Sequence preferences of a minibinder against HypB

The target is bacterial HypB, a maturation factor that helps deliver nickel to hydrogenases. The binding site combines an exposed β-strand with neighboring helices and loops, offering backbone hydrogen bonds, nonpolar surface and a few charged side chains.

Target sequence: MRFEQSGVFALNFVSSPGSGKTQLLVRTISDLKDRFPISVIEGDQQTSNDAERIRATGVSALQINTGKGCHLDAHMVSRALAELTVAPSSLLFIENVGNLVCPAAFDLGEAHKVVVLSVTEGEDKPLKYPEMFAASDLMLLNKSDLLPHVEFDVGRCLANALKVNPDLQTLVVSARTGEGMAAFYAWIEARAARAAARSARAAAAK

Starting sequence of the 67-residue binder: QKGKMFFVKFKNKSPEEAKEILREALKEEGVEEKDYEFMGLTIIVKNKEKDGSKDYVPKKLIQIILQ

The predicted pose of the binder on its target:
């Protein structure tokens, strides 16, 4: 079952460890929660401070302990939803396990898979993990505030990502400073509006 | 200022139409074609300085959001 059919715009955030995915999610939630109802599902192999940081934002959140599992699947997400109250016309952020391999194969019913990469990783990561970048609709290149201090060629990274997936959109951001985040929020709003329009047309056709 | 990131929204435009509009805007601003590059919906304006700074750090990024 797709979340869009229930009026929920769901994003599935995937990354390797160290991408800054949780800090990015906390910032995104904090910036958007007064404009949209937001719920969070977090997959983690162990109890972590990341779940506490998300709960501190004040939004409805549930942690799924995946045990030795390296990904979330649709069954786990469905069971988590029985315990959450997810509002109509809301955003659902799913923070997947920090793994660039396993989650690529699993469709959770999300509107988009969003891969998070940081400038502290290698420009060739899209070529090393092509299935994840091929499965994603958006790449967020995080930690742009560090660009003056690291060897990272933004152009090369984007070119590698587009070679793997010519339809991938890329946005350069810094969750720490906020630079570039407004473009990400504009992307969310545009895609959520398209999804809402599709749902409204489907309802009217009945 | 260094590391400026901007975005431009277009409603009811194809990627090709949005890129062409931005090429014309860059031309009007005096930015030569050799000094920028499209990577999908991202425009990377190249850093021309050769004073020991990292030339692979973009001068400016302009990101296209299609509605």
């Amino acid at each position: 079952m797709r979340f869009e059919q229930s009026g929920v715009f769901a994003l599935n955030f995937v990354s390797s460890p160290g991408s800054g995915k949780t800090q990015l999610l906390v910032r995104t939630i904090s910036d958007l929660k007064d404009r949209f109802p937001i719920s969070v599902i977090e997959g983690d192999q162990q109890t972590s401070n990341d779940a506490e940081r998300i709960r501190a934002t004040g939004v409805s959140a549930l942690q799924i302990n995946t045990g030795k599992g390296c990904h979330l699947d649709a069954h786990m997400v469905s069971r988590a939803l029985a315990e959450l109250t997810v509002a109509p016309s809301s955003l659902l952020f799913i923070e997947n396990v920090g793994n660039l391999v396993c989650p690529a194969a699993f469709d959770l019913g999300e509107a988009h898979k969003v891969v998070v990469l940081s400038v502290t990783e290698g420009e060739d990561k899209p070529l090393k993990y092509p299935e994840m970048f091929a499965a994603s609709d958006l790449m967020l290149l995080n930690k742009s505030d560090l660009l003056p201090h690291v060897e990272f060629d933004v152009g090369r990274c984007l070119a590698n990502a587009l070679k793997v997936n010519p339809d991938l959109q890329t946005l350069v951001v810094s969750a720490r400073t906020g630079e570039g985040m407004a473009a990400f929020y504009a992307w969310i709003e545009a895609r959520a509006a398209r999804a809402a329009a599709r749902s409204a047309r489907a309802a009217a056709a009945k | 200022q260094k590391g400026k990131m901007f975005f431009v929204k277009f409603k009811n435009k194809s990627p090709e139409e949005a890129k062409e509009i931005l090429r014309e805007a860059l031309k009007e601003e005096g930015v030569e074609e050799k000094d920028y590059e499209f990577m999908g919906l991202t425009i990377i304006v190249k850093n021309k300085e050769k004073d020991g700074s990292k030339d692979y750090v973009p001068k400016k990024l302009i990101q296209i959001i299609l509605q």

All structures here are models, and the effects on binding are estimates that no experiment has checked. Each variant is made from, and compared with, the parent sequence, meaning the best design up to that point.

Variant 1. P58V replaces a binder loop proline that rests against target V154. Predicted binding is much weaker, and the model cannot place the binder reliably. Valine is also nonpolar, so the missing feature may be proline's ring, which restrains the backbone and could shape the loop.

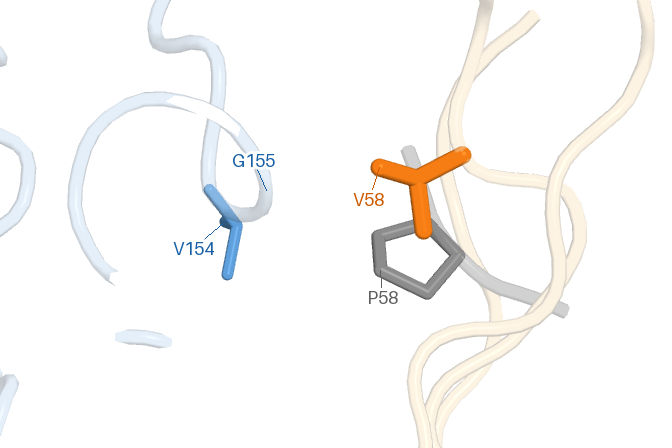
P58V beside target V154 and G155, with the old side chain gray, the new one orange and target residues blue. The close-ups each come from a single predicted structure, whose polar contacts are dashed; a bond that most other predictions lack is treated as absent in the text.

Variant 2. K54V changes a binder loop lysine that hydrogen-bonds to the backbone of target P148. The variant ranks far lower and has no dependable bound arrangement. Valine lacks both lysine's reach and its amino group, so the loop probably loses a polar tether.

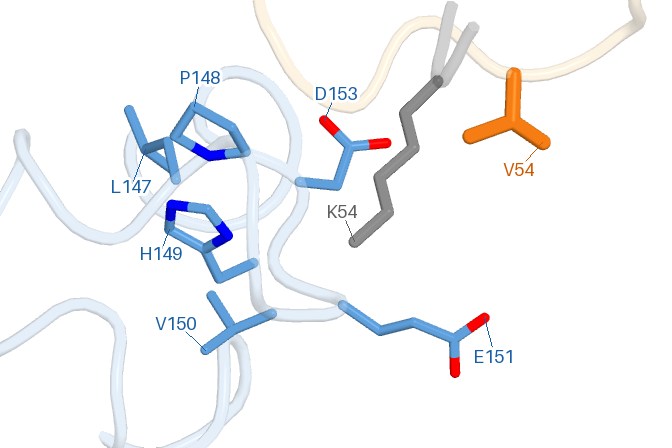
K54V overlaid on the parent's pose, with target L147, P148, H149, V150, E151 and D153.

Variant 3. F7V alters the binder's first strand, where phenylalanine lies against target A182, A183 and A186. Predicted affinity increases, and this becomes the parent sequence. V7 contacts only A183, but binder K54 gains a salt bridge to target D153, while binder V57 and I65 meet target P148 and A183, respectively. Binder P58 loses its contact with target V154. A compact side chain may let the binder settle more favorably against this alanine-rich helix.

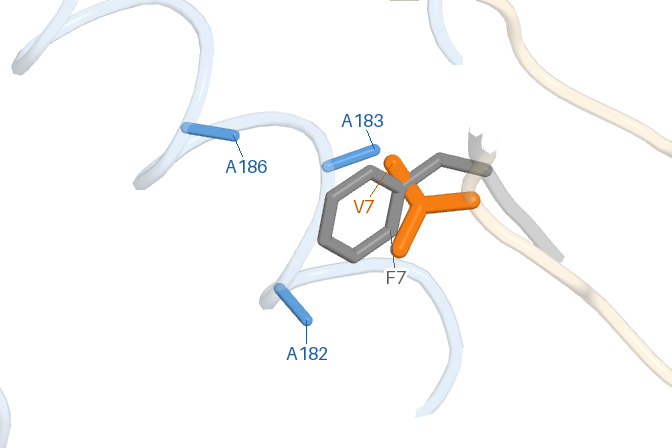
F7V with target A182, A183 and A186.

Variant 4. M5V shortens a methionine on the same binder strand, which contacts target V172 and E179 and forms a backbone hydrogen bond to E179. The mutation is predicted to weaken binding sharply, leaving the binder's placement uncertain. Valine is probably too short to span the surface that methionine covers.

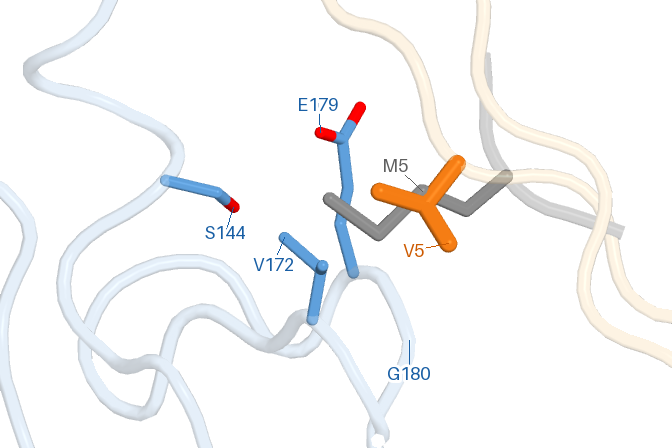
M5V with target S144, V172, E179 and G180.

Variant 5. K4A trims a lysine in the binder's first strand that only grazes target E179. Predicted affinity decreases steeply, and no reliable complex emerges. Such a marginal contact does not explain so large an effect.

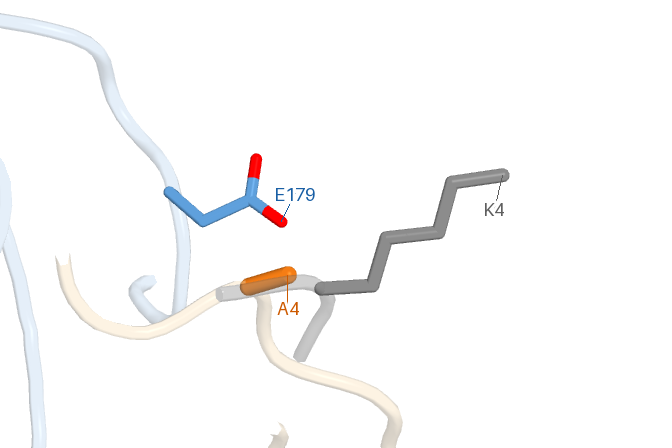
K4A superimposed on the parent's pose, beside target E179.

Variant 6. L61I exchanges a leucine in the binder's fourth strand, lying against target V172, for its isomer. The variant is predicted to bind more tightly and becomes the parent sequence. I61 still meets V172, so the contacts offer no clear explanation. Isoleucine branches next to the backbone, which may favor the strand conformation or give a closer fit.

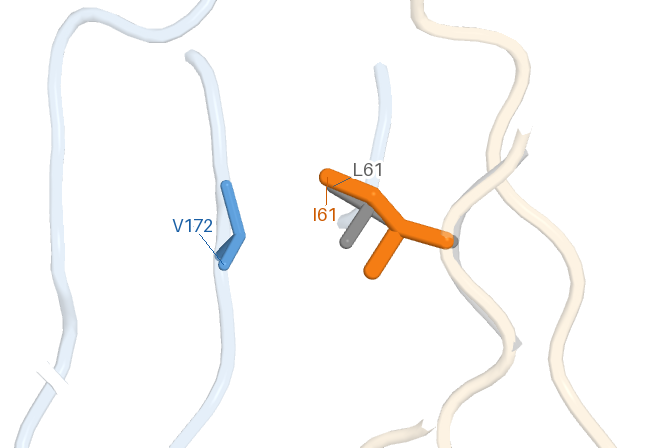
L61I beside target V172.

Variant 7. Y56N replaces a binder loop tyrosine lying along target E151, F152 and D153. Predicted binding is essentially unchanged, and the parent sequence keeps tyrosine. N56 only brushes F152; binder P58 regains contact with target V154, while binder V57 loses target P148. These shifts may offset one another, or the aromatic ring may contribute little.

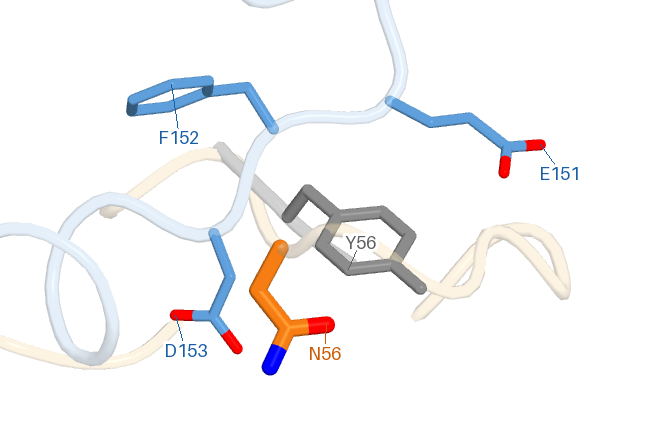
Y56N with target E151, F152 and D153.

Variant 8. I64Y puts an aromatic residue in the binder's fourth strand, where the isoleucine backbone hydrogen-bonds to target Q169. It ranks far lower, without a trustworthy binding geometry. Tyrosine could make the same backbone bond, so the cause may instead be a bulky ring disturbing the binder's own packing.

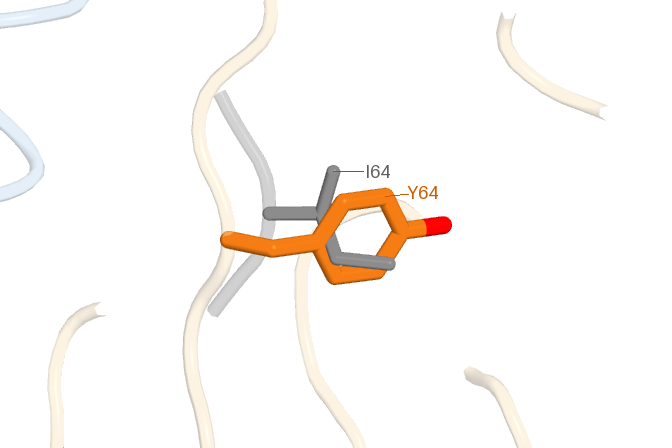
I64Y, with no target residue near enough to be shown.

Variant 9. M5V is now made in the parent sequence containing I61, where binder M5 contacts target V172, E179 and G180. Predicted binding is again much weaker, and the complex is poorly defined. The same result in two backgrounds supports the inference that this position needs reach.

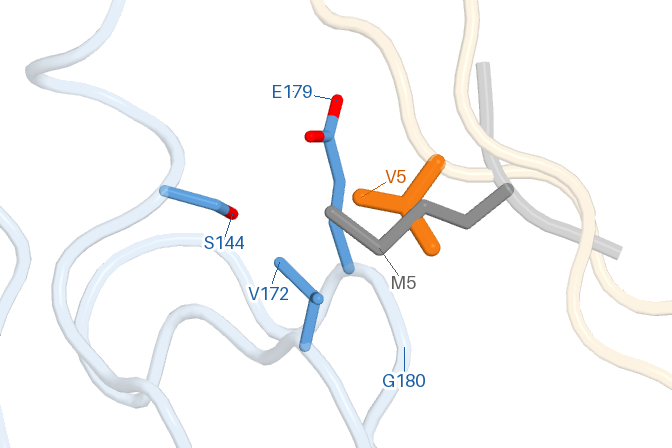
M5V in the I61 background, with target S144, V172, E179 and G180.

Variant 10. M39E introduces a charge in the binder's second strand, where methionine covers target G155, L158 and A159. Predicted affinity decreases greatly, and the model finds no convincing placement. This helical patch is nonpolar, so a carboxylate would probably shed water without gaining a compensating partner.

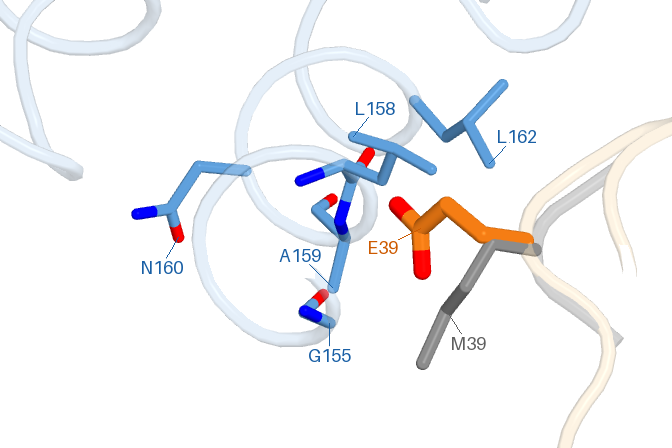
M39E overlaid on the parent's pose, with target G155, L158, A159, N160 and L162.

Variant 11. L41P changes a binder loop leucine in glancing contact with target Q169. The variant is predicted to bind far more weakly, with no settled orientation. Proline restricts the backbone and removes an amide hydrogen, which could displace neighboring binder T42 from its hydrogen bond to target T170.

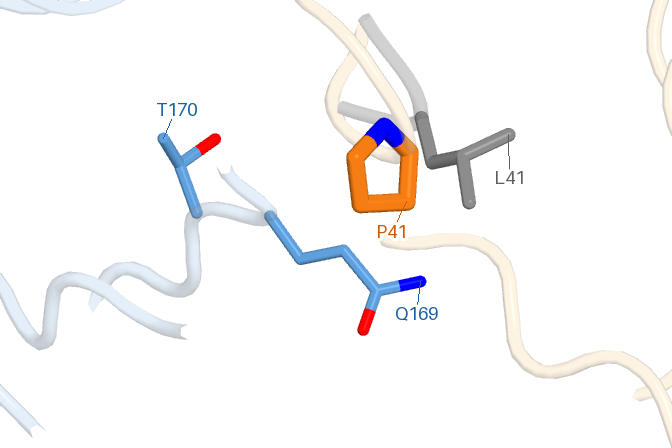
L41P with target Q169 and T170.

Variant 12. I61M places an unbranched side chain where binder I61 meets target V172. Predicted binding is far weaker, and the new contacts cannot be assigned with confidence. Isoleucine thus outranks both leucine and methionine, suggesting that β-branching matters here beyond hydrophobicity alone.

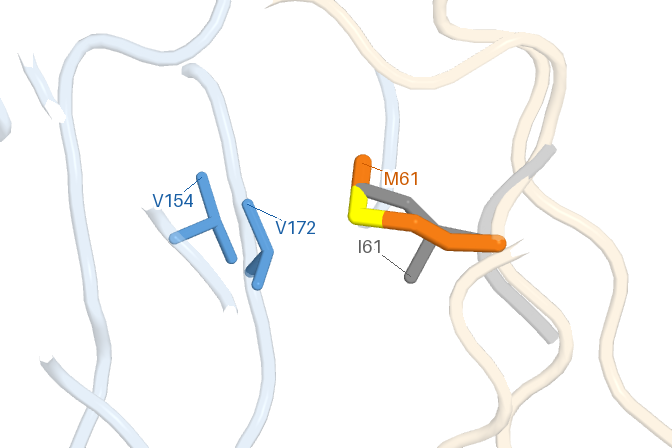
I61M with target V154 and V172.

Variant 13. P15K and Y56H are made together. P15, in the binder's first helix, has no consistent target contact, while binder Y56 lies along target E151, F152 and D153. The pair is predicted to strengthen binding, and both mutations enter the parent sequence. H56 rests against D153 and hydrogen-bonds to it, K15 just reaches target P166, and binder V57 loses contact with target P148. Histidine may supply a polar interaction that tyrosine and asparagine do not, and lysine may suit the helix, but neither mutation is tested alone, so neither can take the credit.

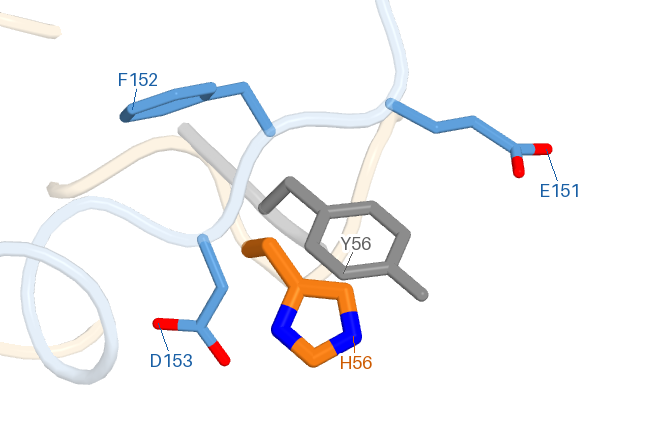
Y56H with target E151, F152 and D153.

Variant 14. P58M replaces the binder loop proline, which now makes only a faint contact with target L147. This variant ranks far lower, and its position on the target is unresolved. Valine and methionine both fare poorly despite their different shapes, which points to a likely conformational role for proline.

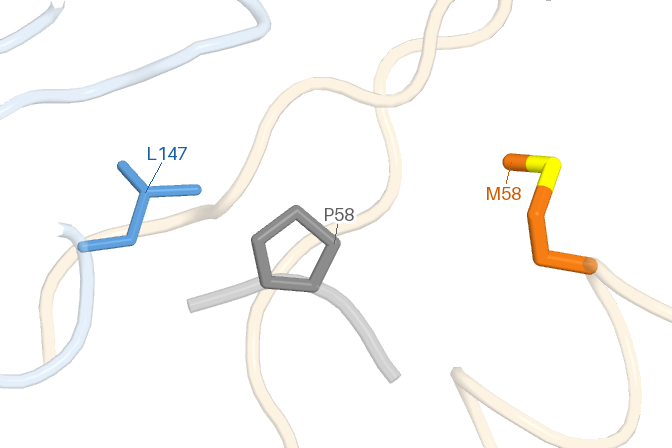
P58M superimposed on the parent's pose, beside target L147.

Variant 15. K4H substitutes histidine for the binder lysine that skims target E179. Predicted affinity stays about level, so the parent sequence is retained. H4 makes a backbone hydrogen bond to E179, while binder H56 loses its packing against target D153. Since histidine is tolerated and alanine is not, this position may need a sizable polar side chain more than a full positive charge.

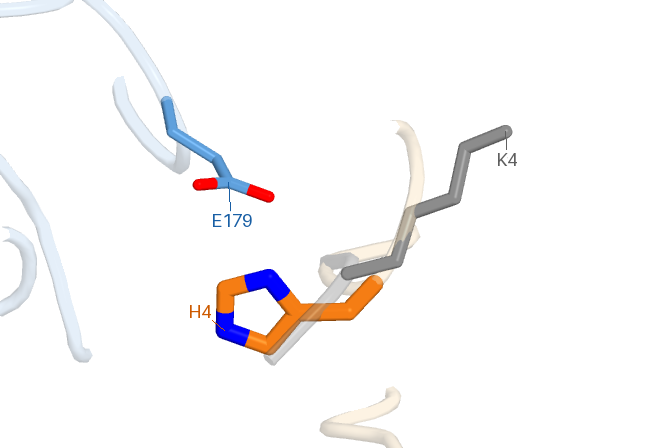
K4H beside target E179.

The best design overall is variant 13, which carries F7V, P15K, Y56H and L61I. Its predicted binding is much stronger than that of the starting sequence, and its interface is modeled with confidence.

Final sequence: QKGKMFVVKFKNKSKEEAKEILREALKEEGVEEKDYEFMGLTIIVKNKEKDGSKDHVPKKIIQIILQ

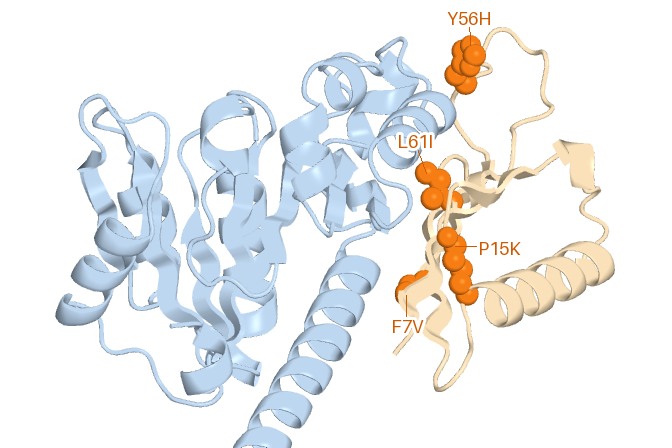
The final complex, with the target pale blue, the binder pale orange and side chains that differ from the start as orange spheres.

The predictions favor a binder that hydrogen-bonds along the target's strand and covers the surrounding surface with well-fitted nonpolar side chains. Binder T42 and Q63 bond to the backbone of target T170 and V172, and the backbones of binder I64 and L66 bond to target Q169 and R194. Around these, the preferred binder residues are a long methionine at 5 and a β-branched isoleucine at 61, both on target V172, a compact valine at 7 on target A183, and a nonpolar methionine at 39 over target G155, L158 and A159. Binder I65 also covers target A183, A186 and W187, although no variant tests it.

In the binder loop near target D153, the models favor lysine at 54 and proline at 58. Position 56 is more permissive, with hydrogen-bonding histidine supported only in combination with K15. The changes predicted to be costly, and best avoided, are alanine at 4, valine at 5 or 54, a negative charge at 39, proline at 41, loss of proline at 58, methionine at 61 and tyrosine at 64. Several of these positions make little direct contact with the target, so sparse contact alone is no sign that a residue can be changed freely.